# Fitting a nanobody to the strands of a YbjN domain

A protein surface built from β-strands poses an awkward chemical problem when greasy side chains sit right beside charged and polar ones. A binder has to cover the first kind without stripping water from the second and leaving them unpartnered. The target here, a YbjN domain-containing protein from Micromonosporaceae, presents such a surface, bordered by polar loops. Every structure and binding effect described below is a computational prediction, not a measurement.

Target sequence: MAPLSVQGITTALDDRGDRYYVDEDGTVGGQWGKGMLTFDRMGEQGEILHVRVVAQRRLPADRLMEAYAFCNAWNHDKLLPKAYVHDTGQGDLILAGDITTDLEHGVAAPQLGVLLHAAIVTSAQFADEVADLP

Starting nanobody: QVQLVESGGGLVQAGGSLRLSCAASGSITRFNTMGWYRQAPGKQRELVAAINTFGLTDYADSVKGRFTISRDNAKNTVYLQMNSLKPGDTAVYYCNLNQVKRGKFIDYWGQGTQVTVSS

Co-folded model of the target and the binder:
Amino acid sequence: MAPLSVQGITTALDDRGDRYYVDEDGTVGGQWGKGMLTFDRMGEQGEILHVRVVAQRRLPADRLMEAYAFCNAWNHDKLLPKAYVHDTGQGDLILAGDITTDLEHGVAAPQLGVLLHAAIVTSAQFADEVADLP
Amino acid sequence: QVQLVESGGGLVQAGGSLRLSCAASGSITRFNTMGWYRQAPGKQRELVAAINTFGLTDYADSVKGRFTISRDNAKNTVYLQMNSLKPGDTAVYYCNLNQVKRGKFIDYWGQGTQVTVSS
Repeated sequence: MAPLSVQGITTALDDRGDRYYVDEDGTVGGQWGKGMLTFDRMGEQGEILHVRVVAQRRLPADRLMEAYAFCNAWNHDKLLPKAYVHDTGQGDLILAGDITTDLEHGVAAPQLGVLLHAAIVTSAQFADEVADLP
Repeated sequence: QVQLVESGGGLVQAGGSLRLSCAASGSITRFNTMGWYRQAPGKQRELVAAINTFGLTDYADSVKGRFTISRDNAKNTVYLQMNSLKPGDTAVYYCNLNQVKRGKFIDYWGQGTQVTVSS
């Protein structure tokens, strides 16, 4: 068991053979399917793993009810990620998903690998389904 | 703090071409999407094209096959090549950068550049 760290995240991605980048503030991210994923450490001590997917496809604002219905159905039928709509206020909608895990007591490397695998697979599926909307 | 500077707008005859550029400067994460939006008088702003830092694109149906978005990540600059322009493409074109920083979506907008397509 070790505290959640950027190196723990990048090691897990290396073990998967995934391509990723690390930003200057320690955010890890990349492209999976038609979604951009970021892996952040949040909380006062960086103990919270926060994974976000942003679907590449945006919807026009006049499809708001369809976007809400899609996210509601997703959240009803799927365990991960928690889906939502971000209205930019400028004529388009961003569909996104979040996974937040409290690792206050640390995490073993195999357990972190399982968490990232589930986050990546479900988040990529979410973004791909957004891309396939009519 | 991010600043966006558009260039390349102007007047062109129908069937012509224009190339828009937008350079972003400031506190830009590696995990962002840049794009072009347009707004004609009396209409709502609409997405034209977007591209993320990894090169994945999205286009409005009305411009597919005619417009091409690209970016130079080293310069944080996005380009819109507009071919086969129609009078209906007349609008102010706005550059946008959206990034997620510490769990929040942050949008930045340029001042806009006028594109006018005459028949």

Residues are numbered sequentially along each chain, not by an antibody scheme. Each variant is made from, and compared with, the parent sequence, meaning the best design so far. Swaps are always in the nanobody, whose binding loops are CDR1, CDR2 and CDR3.

## Where the loops meet the strands

The first variant puts tryptophan in place of Thr53, a CDR2 residue that only grazes the target's Met36. The swap is predicted to be neutral and is not kept. The new ring lies against the target's Tyr21, so an added contact need not mean a better design.

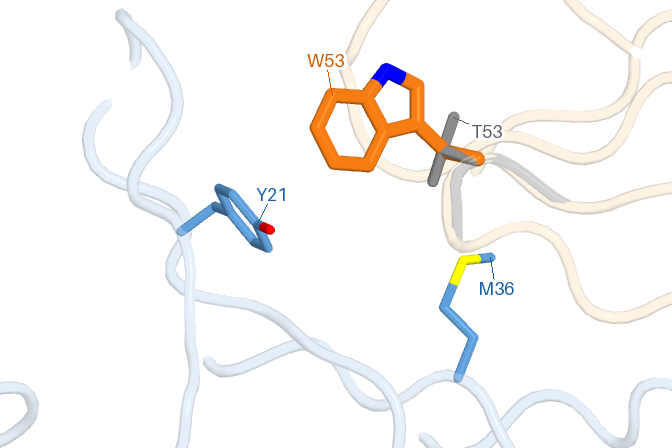
Tryptophan in place of Thr53, near target Tyr21 and Met36, with the old side chain gray, the new one orange and target residues blue. In every panel, a dashed line is a polar contact in that particular model; the description keeps to bonds found in a majority of the models.

Next comes tyrosine in place of Phe105 in CDR3, whose ring nestles among the target's Arg52, Val54, Tyr84, His86, Ile94 and Ala96. This variant is predicted to bind worse, and the parent sequence stands. Tyrosine holds on to only His86 and Ile94 of that patch. Its extra hydroxyl probably fits poorly among these largely nonpolar surfaces.

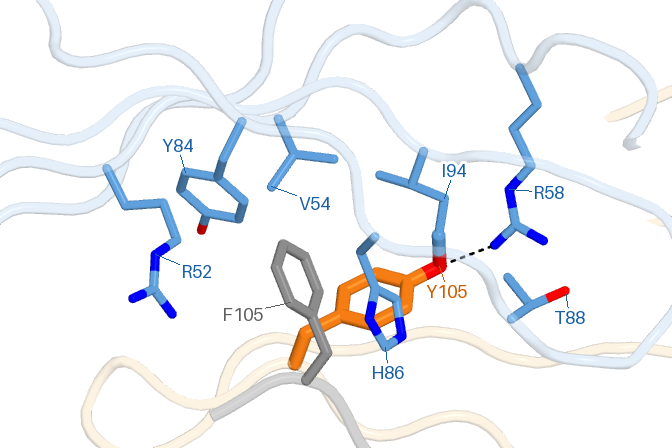
Tyrosine in place of Phe105, with target residues including Val54, Tyr84, His86 and Ile94.

Another CDR3 variant has isoleucine in place of Gly103 and serine in place of Asp107. The glycine backbone hydrogen-bonds to the target's Arg52, while the aspartate brushes its His86 and Thr88. The result is a large predicted loss, and the variant, which has no reliable modelled placement, is dropped. Glycine allows backbone angles that branched isoleucine resists, so the loop may be distorted, but either swap could be responsible.

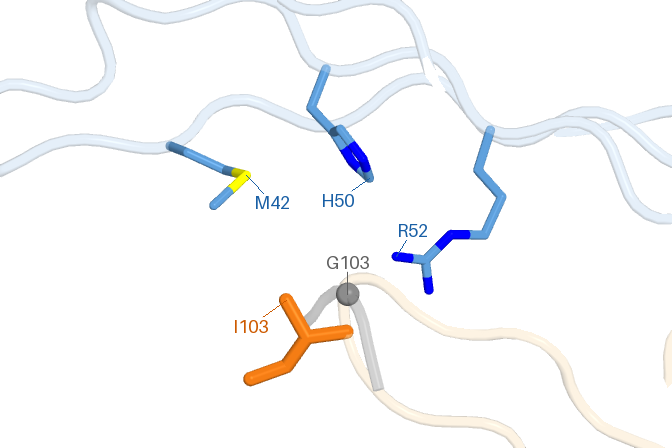
Isoleucine in place of Gly103, with target Met42, His50 and Arg52.

Alanine in place of Thr33 in CDR1 is paired with histidine in place of Phe54 in CDR2. The threonine lightly touches the target's Met36, Gln56 and Arg58, and the phenylalanine covers its Tyr21, Gly30, Gln31 and Met36. The pair is predicted to be very damaging and is discarded. With no dependable complex to inspect, one can only suspect that a smaller, more polar ring covers this stretch less well.

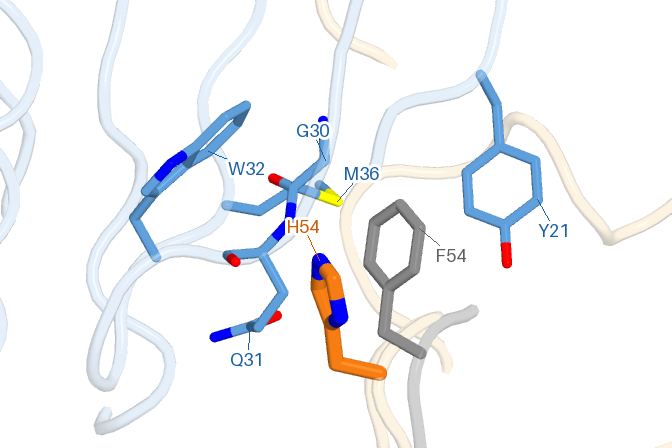
Histidine in place of Phe54, overlaid on the parent's pose, with target Tyr21, Gly30, Gln31 and Met36.

Tyrosine in place of Phe105 returns, now with tyrosine in place of Lys101, a CDR3 residue with no lasting target contact. Again the variant is predicted to bind worse and is set aside. Tyr101 just reaches the target's Asp25, and Tyr105 retains only Val54, His86 and Ile94 of the phenylalanine's patch. Given its effect alone, the swap at 105 could account for the result.

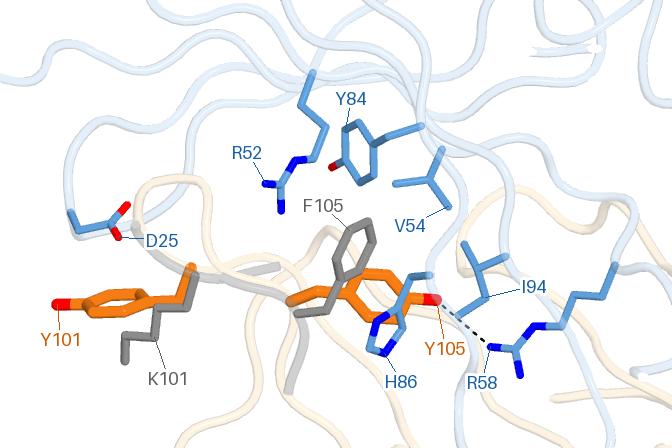
Tyrosines in place of Phe105 and Lys101, with target residues including Asp25, Val54, His86 and Ile94.

Glutamate in place of Ala50, which skims the target's Gln56 from CDR2, comes with alanine in place of Phe105, the ring on the target's Val54 patch. This is predicted to be strongly deleterious and goes no further. Glu50 still only skims Gln56, Ala105 scarcely reaches the target's His86, and the binder's Asp58 lets go of target Arg57 and Arg58. A new salt bridge from the binder's Asp107 to that Arg58 apparently cannot compensate. The missing ring is the likeliest cause, though Glu50 may contribute.

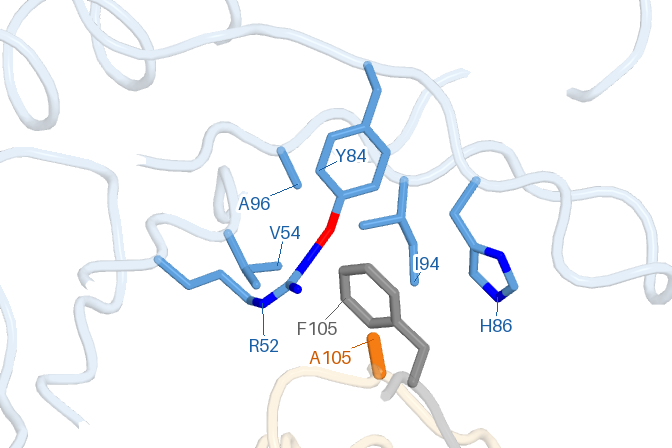
Alanine in place of Phe105, with target Arg52, Val54, Tyr84, His86, Ile94 and Ala96.

## The target's Met36 and the aromatic contacts

The next variant carries isoleucine in place of Thr33 and alanine in place of Leu56. Thr33 sits loosely by the target's Met36, Gln56 and Arg58. Leu56, in CDR2, rests on the target's Gln31, Lys34 and Gln56, with a backbone hydrogen bond to the last. Together the swaps are predicted to be beneficial, and this becomes the parent sequence.

Ile33 now presses on the target's Met36, as does the binder's Asn52, while Ala56 keeps contact with target Gln56. Framework Leu47 settles against target Arg58, although hydrogen bonds to target Asp23 and Gln56 are lost. Isoleucine plausibly suits the greasy methionine better than threonine does, but neither swap is tested alone.

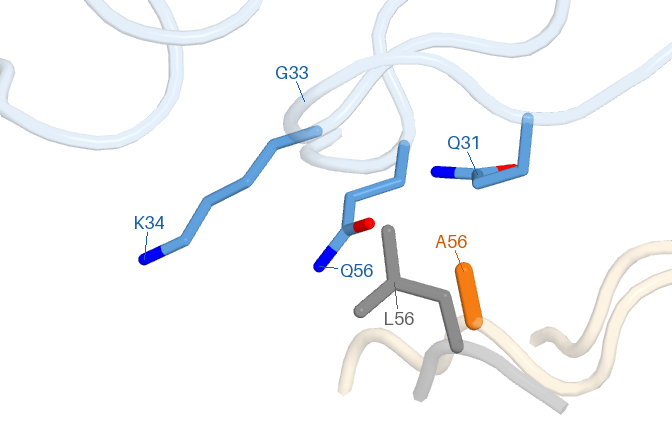
Alanine in place of Leu56, with target Gln31, Gly33, Lys34 and Gln56.

Glutamate is then tried in place of Phe105, which in this parent leans on the target's Val54, Tyr84, His86 and Ile94. A predicted loss follows, so phenylalanine stays. Glu105 hydrogen-bonds to target Tyr84 and His86 but gives up Val54 and Ile94. The new bonds probably do not repay the lost nonpolar contact and the cost of pulling water off a charge.

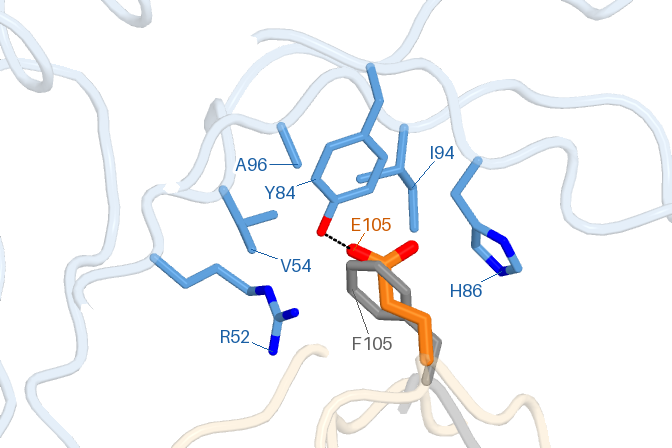
Glutamate in place of Phe105, with target residues including Val54, Tyr84, His86 and Ile94.

Aspartate in place of Phe105 is combined with aspartate in place of Phe31. The latter ring, in CDR1, lies across the target's Tyr21, Asp23, Thr27, Val28, Gly29 and Thr38. The variant is predicted to bind far worse and is not kept. No trustworthy arrangement of the complex emerges. Short, charged side chains presumably cannot replace broad rings, and Asp31 might also repel the target's Asp23.

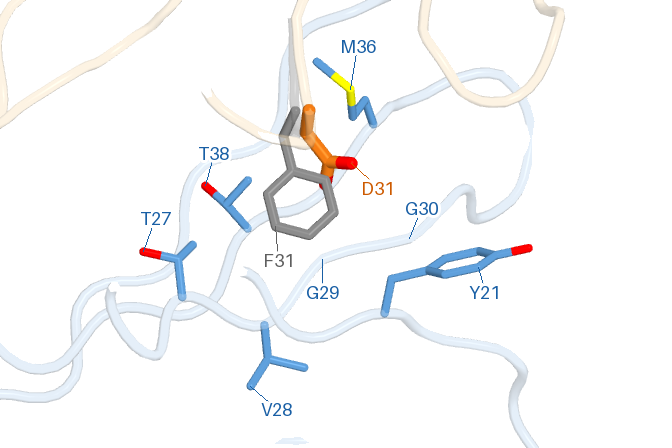
Aspartate in place of Phe31, overlaid on the parent's pose, with target residues including Tyr21, Thr27, Val28 and Gly29.

## The CDR3 loop and the framework contacts

Proline goes in place of Arg102, a CDR3 residue with no settled partner on the target. The swap is predicted to be advantageous and joins the parent sequence. Pro102 tucks against the target's Asp40, Met42 and His50. The backbones of the binder's Lys101 and Lys104 take over from Gly103 in hydrogen-bonding to target Arg52, and its Val100 meets target Val54. Proline restricts the backbone, so it may hold the loop in a useful shape while supplying a small nonpolar surface.

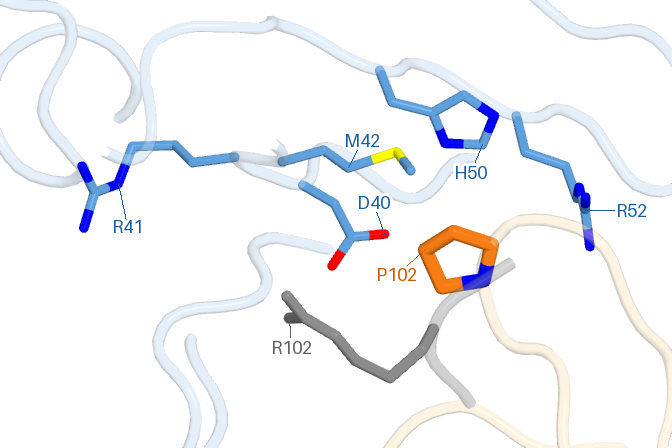
Proline in place of Arg102, with target Asp40, Arg41, Met42, His50 and Arg52.

In CDR1, isoleucine in place of Asn32 accompanies valine in place of Ile33. The old residues both meet the target's Met36, the asparagine only faintly. The pair is predicted to be highly deleterious and is left behind. Val33 still touches that methionine, Ile32 finds no steady partner, and framework Tyr37 and Leu47 lose packing against the target's Arg58, Gln90 and Asp92. Such distant changes suggest altered seating, but the local contacts do not explain so large an effect.

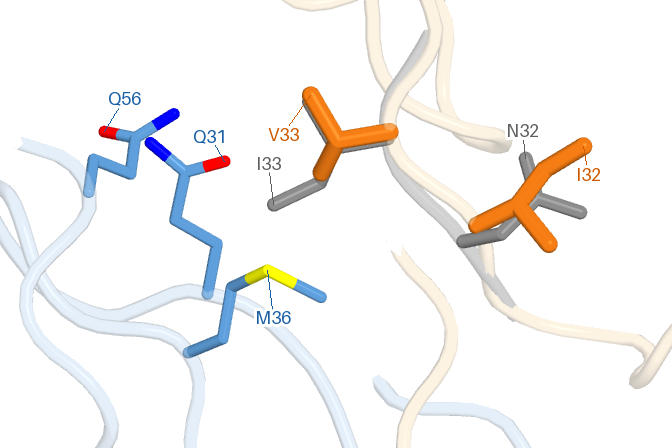
Valine in place of Ile33 and isoleucine in place of Asn32, with the parent overlaid on the new pose, beside target Gln31, Met36 and Gln56.

Valine in place of Thr57 arrives with asparagine in place of Pro102. The CDR2 threonine makes a backbone hydrogen bond to the target's Gln56, and the proline sits on its Asp40, Met42 and His50. This variant is predicted to bind worse, leaving the parent sequence unchanged. Val57 only brushes Gln56, and Asn102 has no persistent contact. That fits a useful role for proline, though the lost hydrogen bond may matter too.

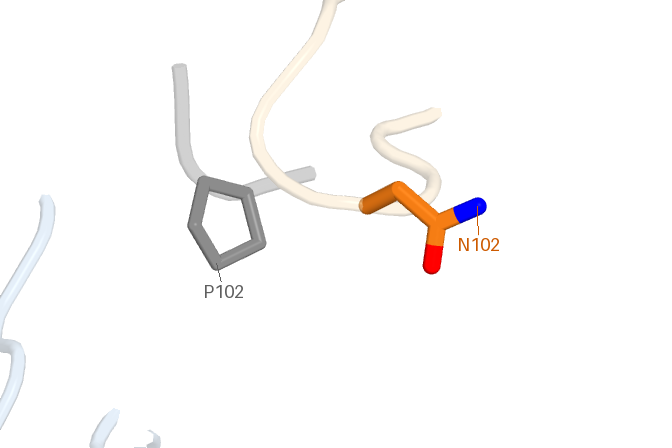
Asparagine in place of Pro102, with the parent overlaid on the new pose.

Isoleucine in place of Val100 enlarges a CDR3 side chain that rests on the target's Val54. It is predicted to be tolerated, without a gain, so valine remains. Ile100 makes glancing contact with target Met36, Thr38, Arg52 and Val54, while Pro102 slips off target His50. The extra carbon seems to find no snug space to fill.

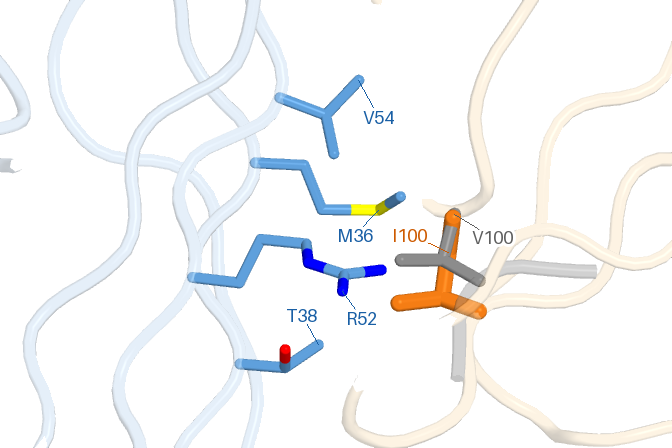
Isoleucine in place of Val100, with target Met36, Thr38, Arg52 and Val54.

## The CDR2 face and the edges of the site

Arginine in place of Phe54 is paired with isoleucine in place of Asp58, both in CDR2. The ring spans the target's Tyr21, Gly29, Gly30, Gln31 and Met36, while the aspartate lies against its Arg57 and hydrogen-bonds to its Arg58 backbone. The predicted loss is large, and neither swap is kept.

The nanobody shifts, pulling its Phe31 off target Asp23 and Thr27. Arg54 hydrogen-bonds to the target's Gln31 backbone but sits near its Arg19, and Ile58 touches target Lys34, Gln56, Arg57 and Ala131. Charge repulsion, the missing ring and the lost aspartate bond could all contribute.

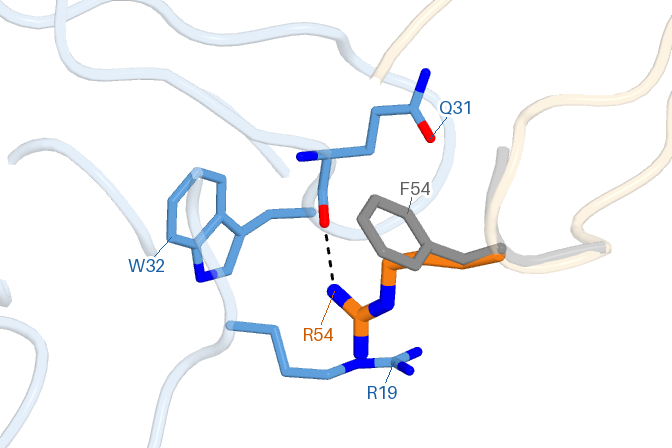
Arginine in place of Phe54, with the parent overlaid on the new pose, beside target Arg19, Gln31 and Trp32.

Valine in place of Ile28 trims a CDR1 residue that makes no regular contact with the target. The change is predicted to be neutral and is not carried forward. Valine finds no partner either, which probably explains the indifference.

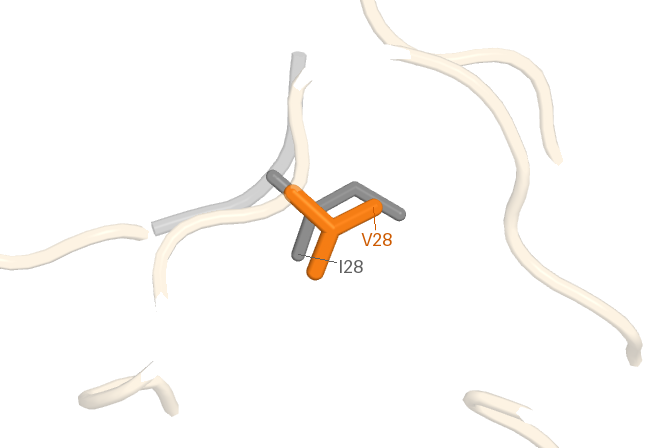
Valine in place of Ile28 in the nanobody.

Back in CDR3, leucine in place of Gly103 comes with histidine in place of Asp107. In this parent the glycine just touches the target's Arg52, and the aspartate has no stable contact. The combination is predicted to be severely damaging and is dropped, with no convincing bound position. The loop may need glycine for its shape, but both variants that replace it also replace Asp107, so the two effects cannot be separated.

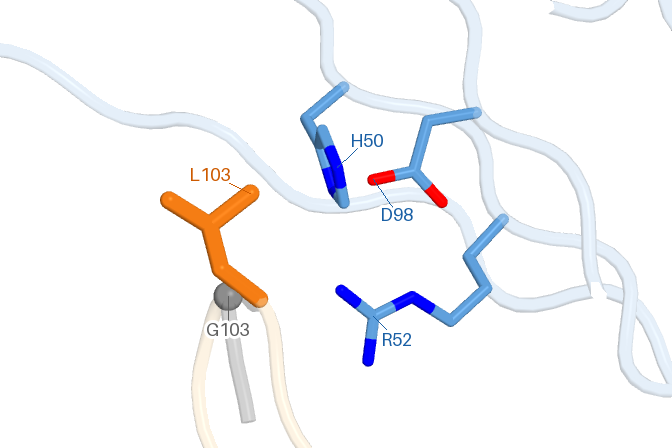
Leucine in place of Gly103, overlaid on the parent's pose, with target His50, Arg52 and Asp98.

## The whole interface

The best design has isoleucine in place of Thr33, alanine in place of Leu56 and proline in place of Arg102. It is predicted to bind far better than the starting nanobody, and its interface is modelled with confidence.

Final sequence: QVQLVESGGGLVQAGGSLRLSCAASGSITRFNIMGWYRQAPGKQRELVAAINTFGATDYADSVKGRFTISRDNAKNTVYLQMNSLKPGDTAVYYCNLNQVKPGKFIDYWGQGTQVTVSS

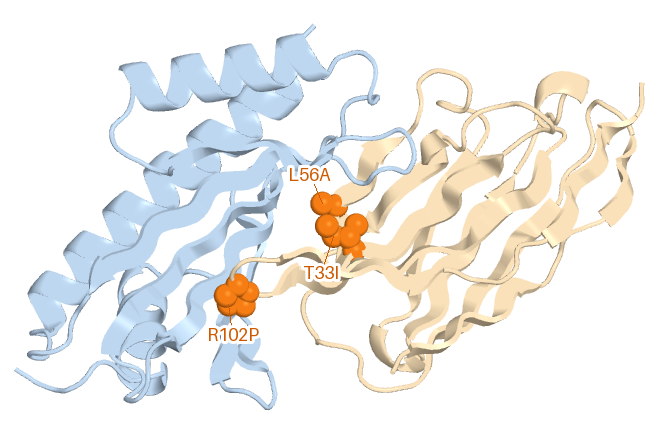
The final complex, with the target pale blue, the nanobody pale orange and side chains that differ from the start as orange spheres.

The predictions favor a binder that lays phenylalanines across the strands: Phe31 and Phe54 around the target's Tyr21 and Gly29, and Phe105 on its Val54, Tyr84, His86 and Ile94. The evidence is cleanest at 105, where even tyrosine brings a predicted loss. They also favor proline at 102, with the neighbouring backbone bonded to target Arg52, and the pairing of isoleucine at 33, on target Met36, with a small alanine at 56. Along the target's polar loops, the binder's Tyr37, Thr57 and Asp58 supply hydrogen bonds.

The predictions argue against small, polar or charged replacements for the phenylalanines, even where these offer new hydrogen bonds. They also discourage replacing Gly103 and Asp107 together, or Asn32 and Ile33 together, however modest those residues' contacts with the target appear.